The target was a TolC family protein from Flavobacterium agri, possibly a single domain of it.

Target sequence: MSRLKLQDEMLGLEYQQTVLLNKIATLRNEFSLLLEQRKLSKDLSEDYIKMLEAEERMFALGESSLFLINNRENALISNRLALAAIESRLLGSVAEFYRTTAEFP

Starting nanobody (VHH), numbered sequentially along the chain: EVQLVESGGGLVQPGGSLRLSCAASGRTFSIESMGWFRQAPGKGRELVASIVNAIGKTYYPDSVEGRFTISRDNAKRMVYLQMNSLRAEDTAVYYCAADKVPSLVGLYDYWGQGTQVTVSS

The predicted pose of the binder on its target:
């Protein structure tokens, strides 16, 4: 193998390693951000439940409407879907991290 | 299809105040939650404040609680971050973020370009 060809192969390996390290840093940042979003989504779930319960009490007293109850229910459902999406993205990020680390020599 | 543009960043002395603004455009009537995130050099992006329209609730991490206030003006399609008692550790690029509605409340997929806040004597 010529000296020039060996040098080209080593430069290619160094480039691949740099690409993999940058990908790992990106995955770590994405994972951290998703954890923050999950915490917010869980806190929202608790608040939406309290708001729905309060609205149901007001409805029993004649101080609310089925329209307002439906709005609270839809918000809770949407929040639970967002939480599931966040958790799915977290699992995907972990899987991609393991896949990326398996590419290192 | 939501665009977010931050403004109001700059240089301020410790103990000073700044107000950041975020203008939203596009299909904004469906946004349910908006927030501010920040990223200091060498660190990951972290939540600074969030506001959820349907319940009027705001959320802050301990590091900014009592100093920062998020607010929203739906008529103007604006969200604001009032930052008081600023410290050197608040130096970062601040990003506005919004959820992707109608189906995913609290999941931030739309991001602005960021505005620099520098707290230095």
């Amino acid at each position: 193998m010529s000296r020039l060809k060996l040098q080209d192969e080593m430069l290619g390996l160094e480039y691949q390693q740099t690409v993999l390290l940058n990908k790992i840093a990106t995955l770590r940042n994405e994972f951290s951000l998703l954890l923050e979003q999950r915490k917010l989504s869980k806190d929202l779930s608790e608040d939406y439940i309290k708001m729905l319960e309060a609205e149901e009490r007001m409805f029993a007293l004649g101080e609310s409407s089925l329209f307002l109850i439906n709005n609270r229910e839809n918000a809770l459902i949407s929040n639970r879907l967002a939480l599931a999406a966040i958790e799915s993205r977290l699992l995907g990020s972990v899987a991609e991290f393991y896949r990326t680390t398996a590419e290192f020599p | 299809e939501v665009q977010l543009v931050e403004s109001g960043g700059g240089l301020v002395q410790p103990g000073g105040s700044l107000r950041l603004s975020c203008a939203a455009s596009g299909r904004t009537f469906s946004i349910e939650s908006m927030g501010w995130f920040r990223q200091a050099p060498g660190k990951g992006r972290e939540l600074v404040a969030s506001i959820v329209n349907a319940i009027g609730k705001t959320y802050y991490p301990d590091s900014v609680e009592g100093r920062f206030t998020i607010s929203r003006d739906n008529a103007k399609r604006m969200v604001y971050l009032q930052m008081n008692s600023l410290r050197a550790e608040d130096t970062a690029v601040y990003y506005c973020a919004a959820d992707k509605v109608p189906s995913l409340v609290g999941l931030y997929d739309y991001w602005g370009q960021g505005t620099q806040v520098t707290v230095s004597s």

All structures and binding effects here were computed, and experiments might show something different.

The replacement p.Ser103Thr, in the binder's CDR3, was predicted to be neutral. Threonine kept the hydroxyl and added a methyl group. Neither the mutant nor the starting nanobody had a reliably modelled position on the target, and the starting sequence remained the working design.

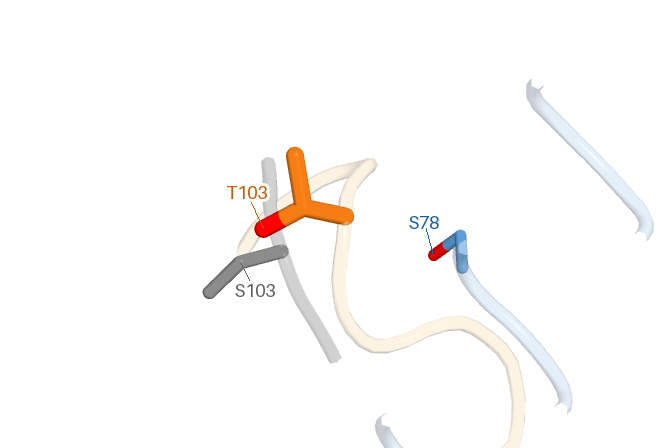
The p.Ser103Thr site near target Ser78, with the old side chain in gray, the new one in orange and target residues in blue. Here and below, any dashes link polar atoms that lie close in one sampled model; the text follows the consensus of the predictions, so the two can differ.

With p.Tyr108Leu, also in CDR3, computed binding went down. An aromatic ring and its hydroxyl gave way to a smaller aliphatic group, but with both complexes uncertain, no particular contact could explain the decline.

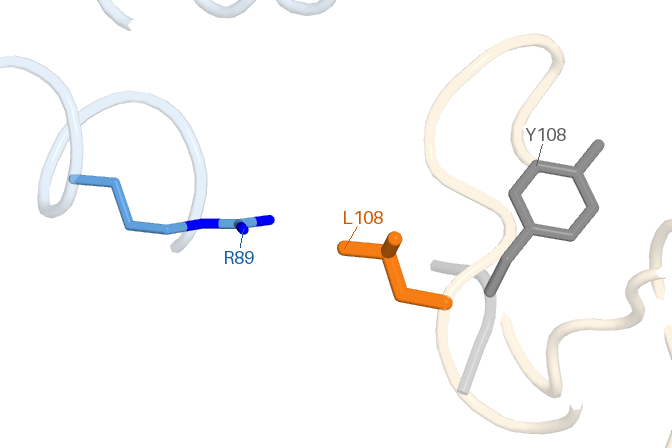
p.Tyr108Leu and target Arg89, with the old binder laid onto the new pose.

The CDR2 mutant p.Ser50Asn scored below the working design. It carried a larger amide in place of a small hydroxyl, and again there was no dependable binding geometry from which to read a cause.

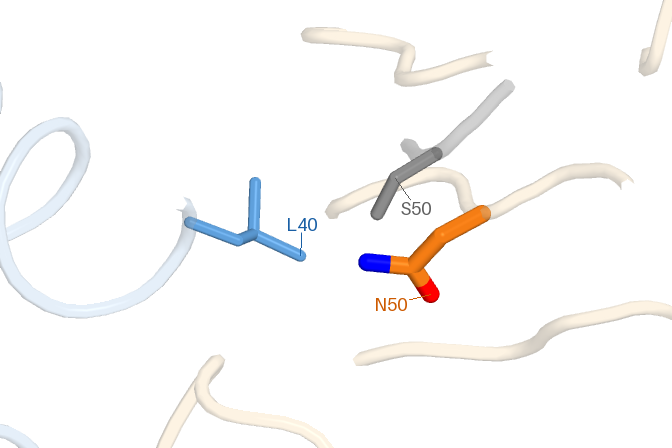
The p.Ser50Asn site with target Leu40.

Predicted affinity fell with p.Ser103Phe. Since threonine had been tolerated here, the position may have favored a small or polar residue over a bulky ring, although the placement of the binder stayed unresolved.

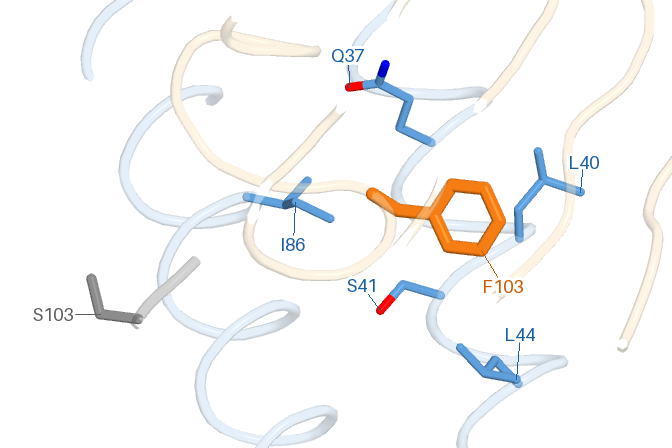
p.Ser103Phe with target Gln37, Leu40, Ser41, Leu44 and Ile86, the old binder laid onto the new pose.

The CDR3 replacement p.Asp109Trp left computed binding about level. Trading a negative charge for a large indole did not settle the nanobody on the target, and the change was not kept.

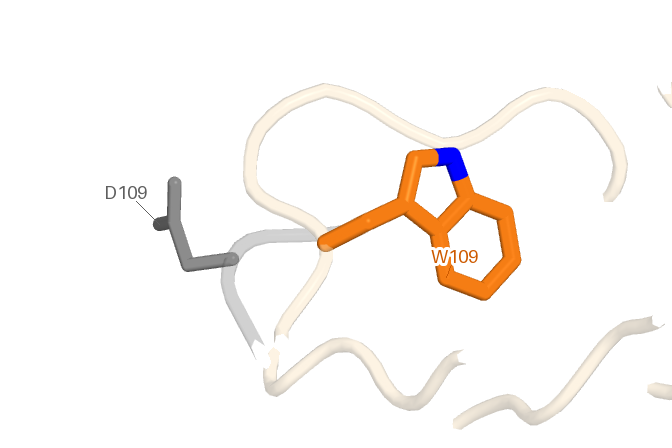
p.Asp109Trp, with the old binder laid onto the new pose and no target residue close enough to draw.

In CDR2, p.Lys57Ser was predicted to be deleterious. It removed a long, positively charged side chain, but neither model was firm enough to identify a partner for that charge.

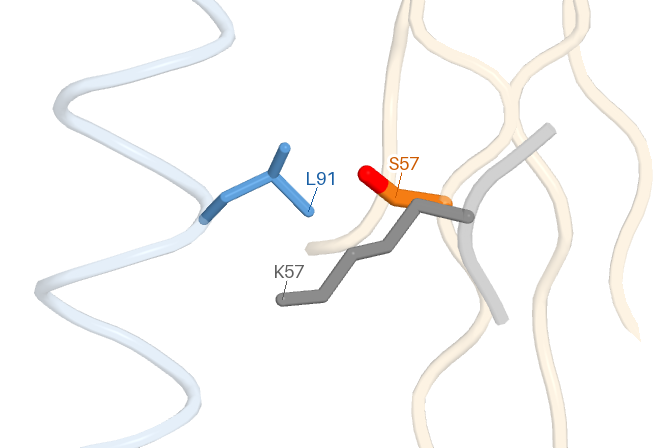
p.Lys57Ser and target Leu91, with the old binder laid onto the new pose.

The mutant p.Ala54Ser, in the same loop, scored above the starting sequence and became the working design. The nanobody now took up an interpretable position against the target's helices, with Ser54 just grazing target Tyr48 and Arg72. Such light contact did not explain the gain by itself, though the added hydroxyl may have suited a polar edge of the site or influenced the shape of CDR2.

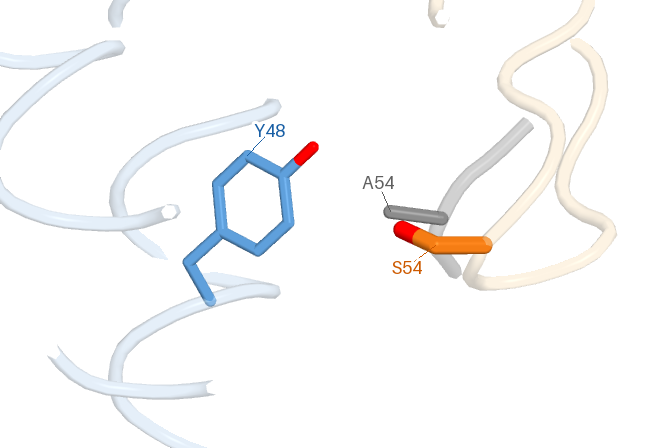
The p.Ala54Ser site beside target Tyr48.

Computed binding went down when p.Phe29Asp and p.Met34Ser were introduced together in CDR1. Neither original residue had made a consistent contact with the target, yet the mutant could no longer be placed reliably. Hydrophobic residues at these positions often support a nanobody's loops and core, so the effect may have been indirect. The two replacements could not be judged separately.

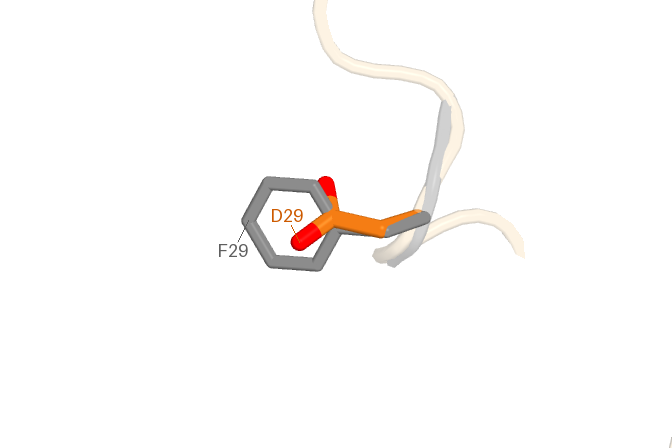
The p.Phe29Asp site, with the mutant laid onto the earlier design's pose and no target residue within drawing range.

Predicted affinity fell sharply with p.Leu104Pro. In the working design, this CDR3 leucine lay against target Leu81 and Ala82, a nonpolar patch well matched to a branched hydrocarbon. The mutant had no well-defined binding mode. Proline reaches less far, restricts the backbone and lacks an amide hydrogen, so it may have both weakened the packing and bent the loop.

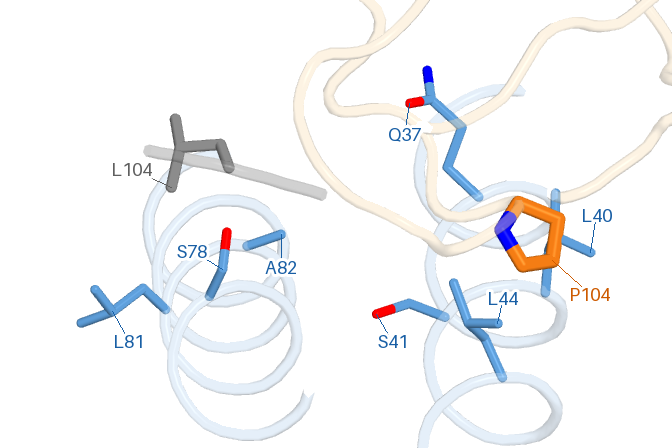
p.Leu104Pro laid onto the earlier design's pose, with target Gln37, Leu40, Ser41, Leu44, Ser78, Leu81 and Ala82.

The mutant p.Lys57Val scored below the working design. Binder Lys57 had rested against target Asp47 and formed a salt bridge with it, whereas with valine the arrangement of the complex became uncertain. Valine offers neither the reach nor the charge to pair with a carboxylate, a shortcoming it shares with the serine tried earlier.

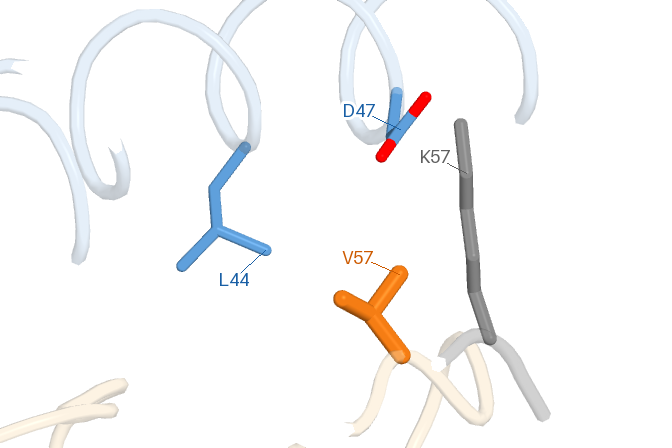
The p.Lys57Val site with target Leu44 and Asp47.

The combination of p.Lys57Gly and p.Val105Ile was predicted to be strongly deleterious. Glycine removed the side chain that had paired with target Asp47, while isoleucine enlarged a CDR3 residue that had fitted against target Tyr48 and Ser78. No reliable placement survived. Loss of the salt bridge was a plausible contributor, but extra flexibility in CDR2 or crowding at position 105 could also have mattered.

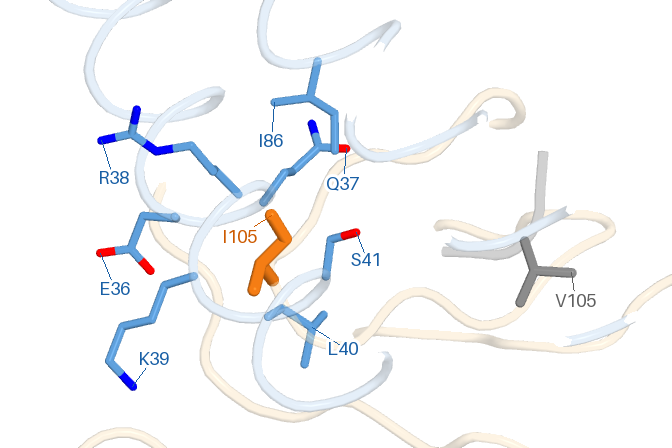
p.Val105Ile laid onto the earlier design's pose, with target Glu36, Gln37, Arg38, Lys39, Leu40, Ser41 and Ile86.

The charge reversal p.Asp109Arg scored about the same as the working design. Binder Asp109 had formed a salt bridge with target Arg89, whereas the new arginine found no lasting partner and the nanobody shifted. Binder Val101 came to lie against target Ala82, and binder Pro102 against target Tyr48 and Ser78. In exchange, binder Phe37 left target Leu33, and target Asp47 lost its packing with binder Lys57 and its hydrogen bond with binder Tyr59. The gains apparently offset the losses, so an unchanged outcome concealed a rearranged interface. Aspartate was retained.

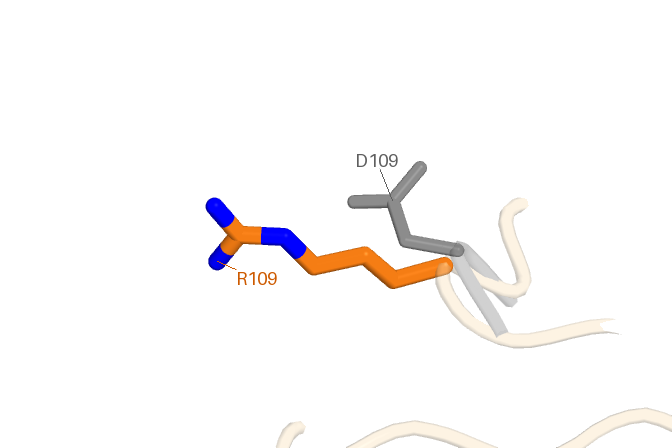
p.Asp109Arg, with the old binder laid onto the new pose and no target residue near enough to show.

With p.Lys57Asp, computed binding went down steeply. The salt bridge to target Asp47 gave way to a complex that could not be modelled with confidence. Placing one carboxylate opposite another would be expected to turn attraction into repulsion, which may explain why aspartate cost more than the uncharged valine.

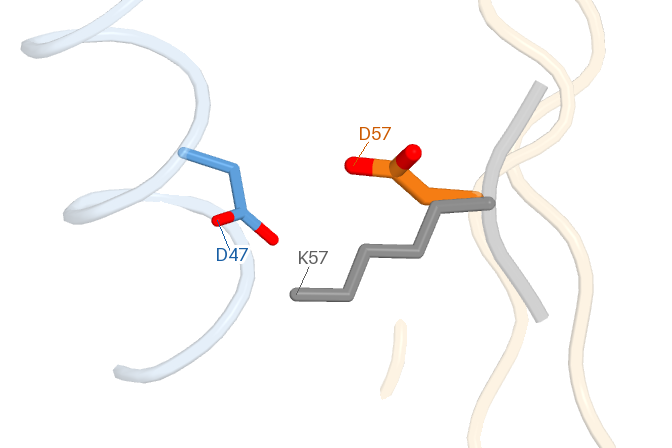
p.Lys57Asp and target Asp47, with the mutant laid onto the earlier design's pose.

The replacement p.Tyr108Leu, now made in the Ser54 background, scored far below the working design. Binder Tyr108 had leaned on target Gln37 and Leu40 and made a backbone hydrogen bond with Gln37. The leucine mutant had no settled position. Leucine can in principle make the same backbone bond, so the broad ring was probably what held this stretch of CDR3 in place. The result agreed in direction with that in the starting sequence.

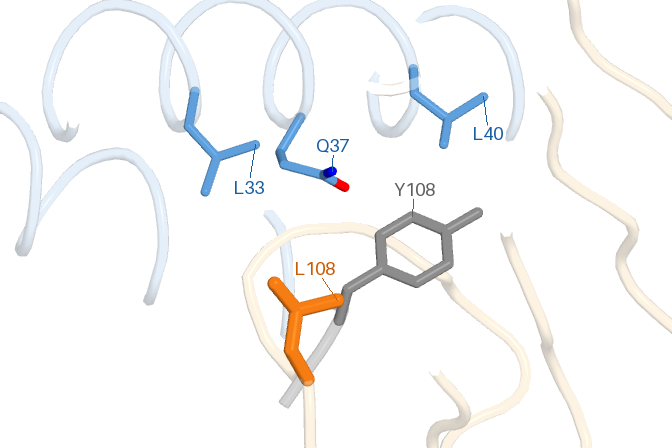
The p.Tyr108Leu site with target Leu33, Gln37 and Leu40.

Predicted affinity fell with p.Leu104Trp, though less than it had with proline. The leucine's fit against target Leu81 and Ala82 was again replaced by an uncertain complex. Tryptophan is hydrophobic, but its rigid double ring may have been too large for the space. Together, the two mutants suggested that shape mattered here as well as nonpolar character.

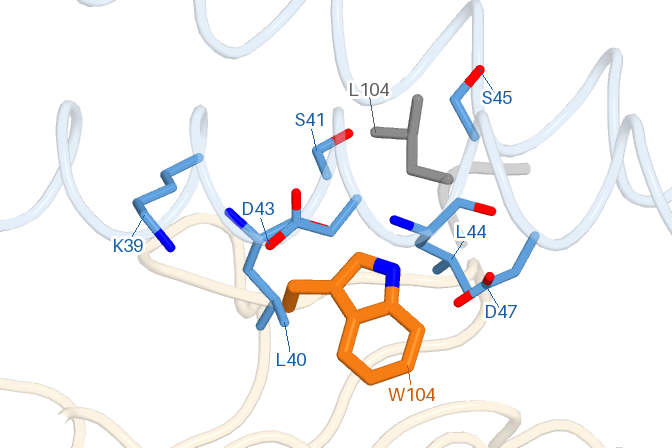
p.Leu104Trp laid onto the earlier design's pose, with target Lys39, Leu40, Ser41, Asp43, Leu44, Ser45 and Asp47.

Computed binding went up greatly with p.Met34Ser and p.Gly106Leu together, and both were carried into the working design. Binder position 34 made no sustained target contact before or after. In CDR3, Gly106 had only brushed target Gln37 and Leu44, whereas Leu106 packed against target Leu40 and Ser41 and formed a backbone hydrogen bond with Gln37. Leucine supplied nonpolar surface that glycine lacked, and it may also have steadied the loop.

The change spread across the interface. Binder Leu107 gained contacts with target Ala82 and Ala85, and framework Arg45 gained a backbone hydrogen bond with target Asn29. The hydrogen bonds from binder Glu32 to target Tyr48 and from binder Tyr59 to target Asp47 were lost, as was the packing of binder Trp111 on target Leu33. The contacts made Leu106 the likelier source of the gain, but it was never tested alone, and an indirect contribution from Ser34 remained possible.

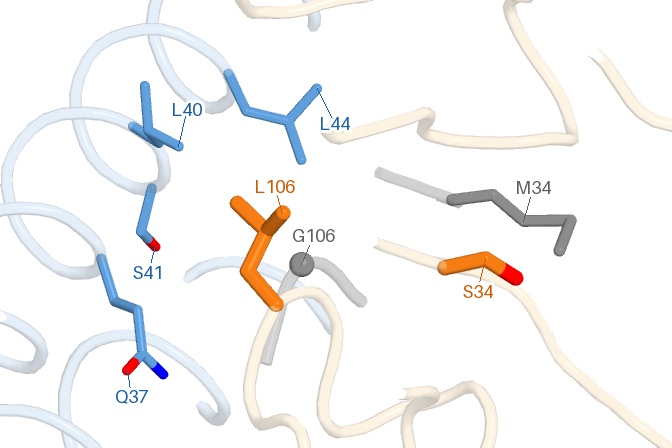
The p.Gly106Leu and p.Met34Ser mutant, with target Gln37, Leu40, Ser41 and Leu44.

The CDR1 replacement p.Ser30Arg was predicted to be neutral. Neither serine nor arginine engaged the target consistently, so the added charge apparently had nothing to act on. It was not adopted.

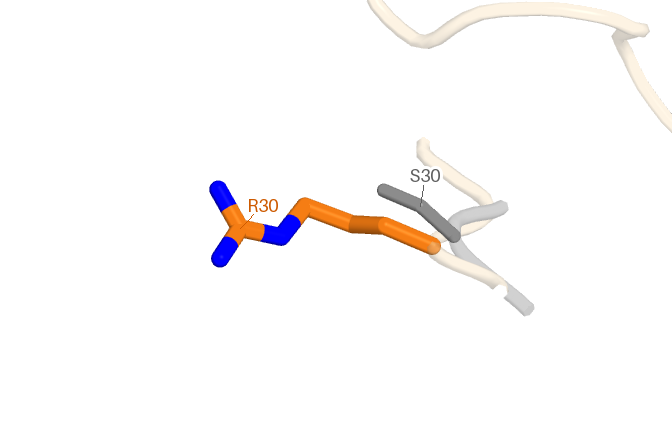
The p.Ser30Arg site, with no target residue close enough to draw.

The best design overall carried p.Met34Ser, p.Ala54Ser and p.Gly106Leu. It scored far above the starting nanobody, and its interface was modelled with moderate confidence.

Final sequence: EVQLVESGGGLVQPGGSLRLSCAASGRTFSIESSGWFRQAPGKGRELVASIVNSIGKTYYPDSVEGRFTISRDNAKRMVYLQMNSLRAEDTAVYYCAADKVPSLVLLYDYWGQGTQVTVSS

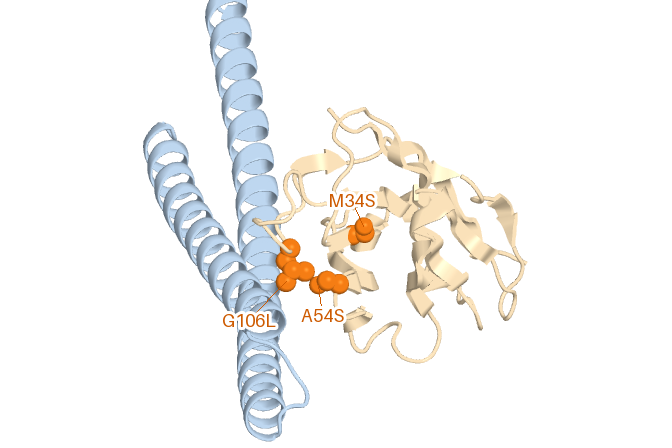
The whole final complex, with the target in pale blue, the binder in pale orange and the side chains that differ from the start as orange spheres.

The predictions favored a binder that covered the nonpolar faces of the target's helices and met the nearby charges with opposite ones. In CDR3, Leu106 lay on target Leu40 and Ser41 with a backbone hydrogen bond to Gln37, Tyr108 rested on target Gln37, and Leu107 covered target Ala82, Ala85, Ile86 and Arg89. In CDR2, Val52 met target Leu44, Ile55 met target Leu44, Tyr48 and Met51, and Tyr59 met target Leu40. From the framework, Phe37, Arg45 and Leu47 reached target Leu33, Asn29 and Glu36, respectively. Many of these positions were never varied, so their roles rested on modelled contacts alone.

The clearest predicted preferences were for lysine at binder position 57, opposite target Asp47, and for tyrosine over leucine at 108. Serine was favored over alanine at 54, and leucine at 106 was favored in company with serine at 34. Binder Asp109 complemented target Arg89, although that salt bridge could be traded for other contacts. The models argued against short or acidic residues at 57, phenylalanine at 103, asparagine at 50, and the pairing of Asp29 with Ser34 in the binder. They also disfavored proline or tryptophan in place of binder Leu104, although that leucine was no longer among the main contacts in the final complex.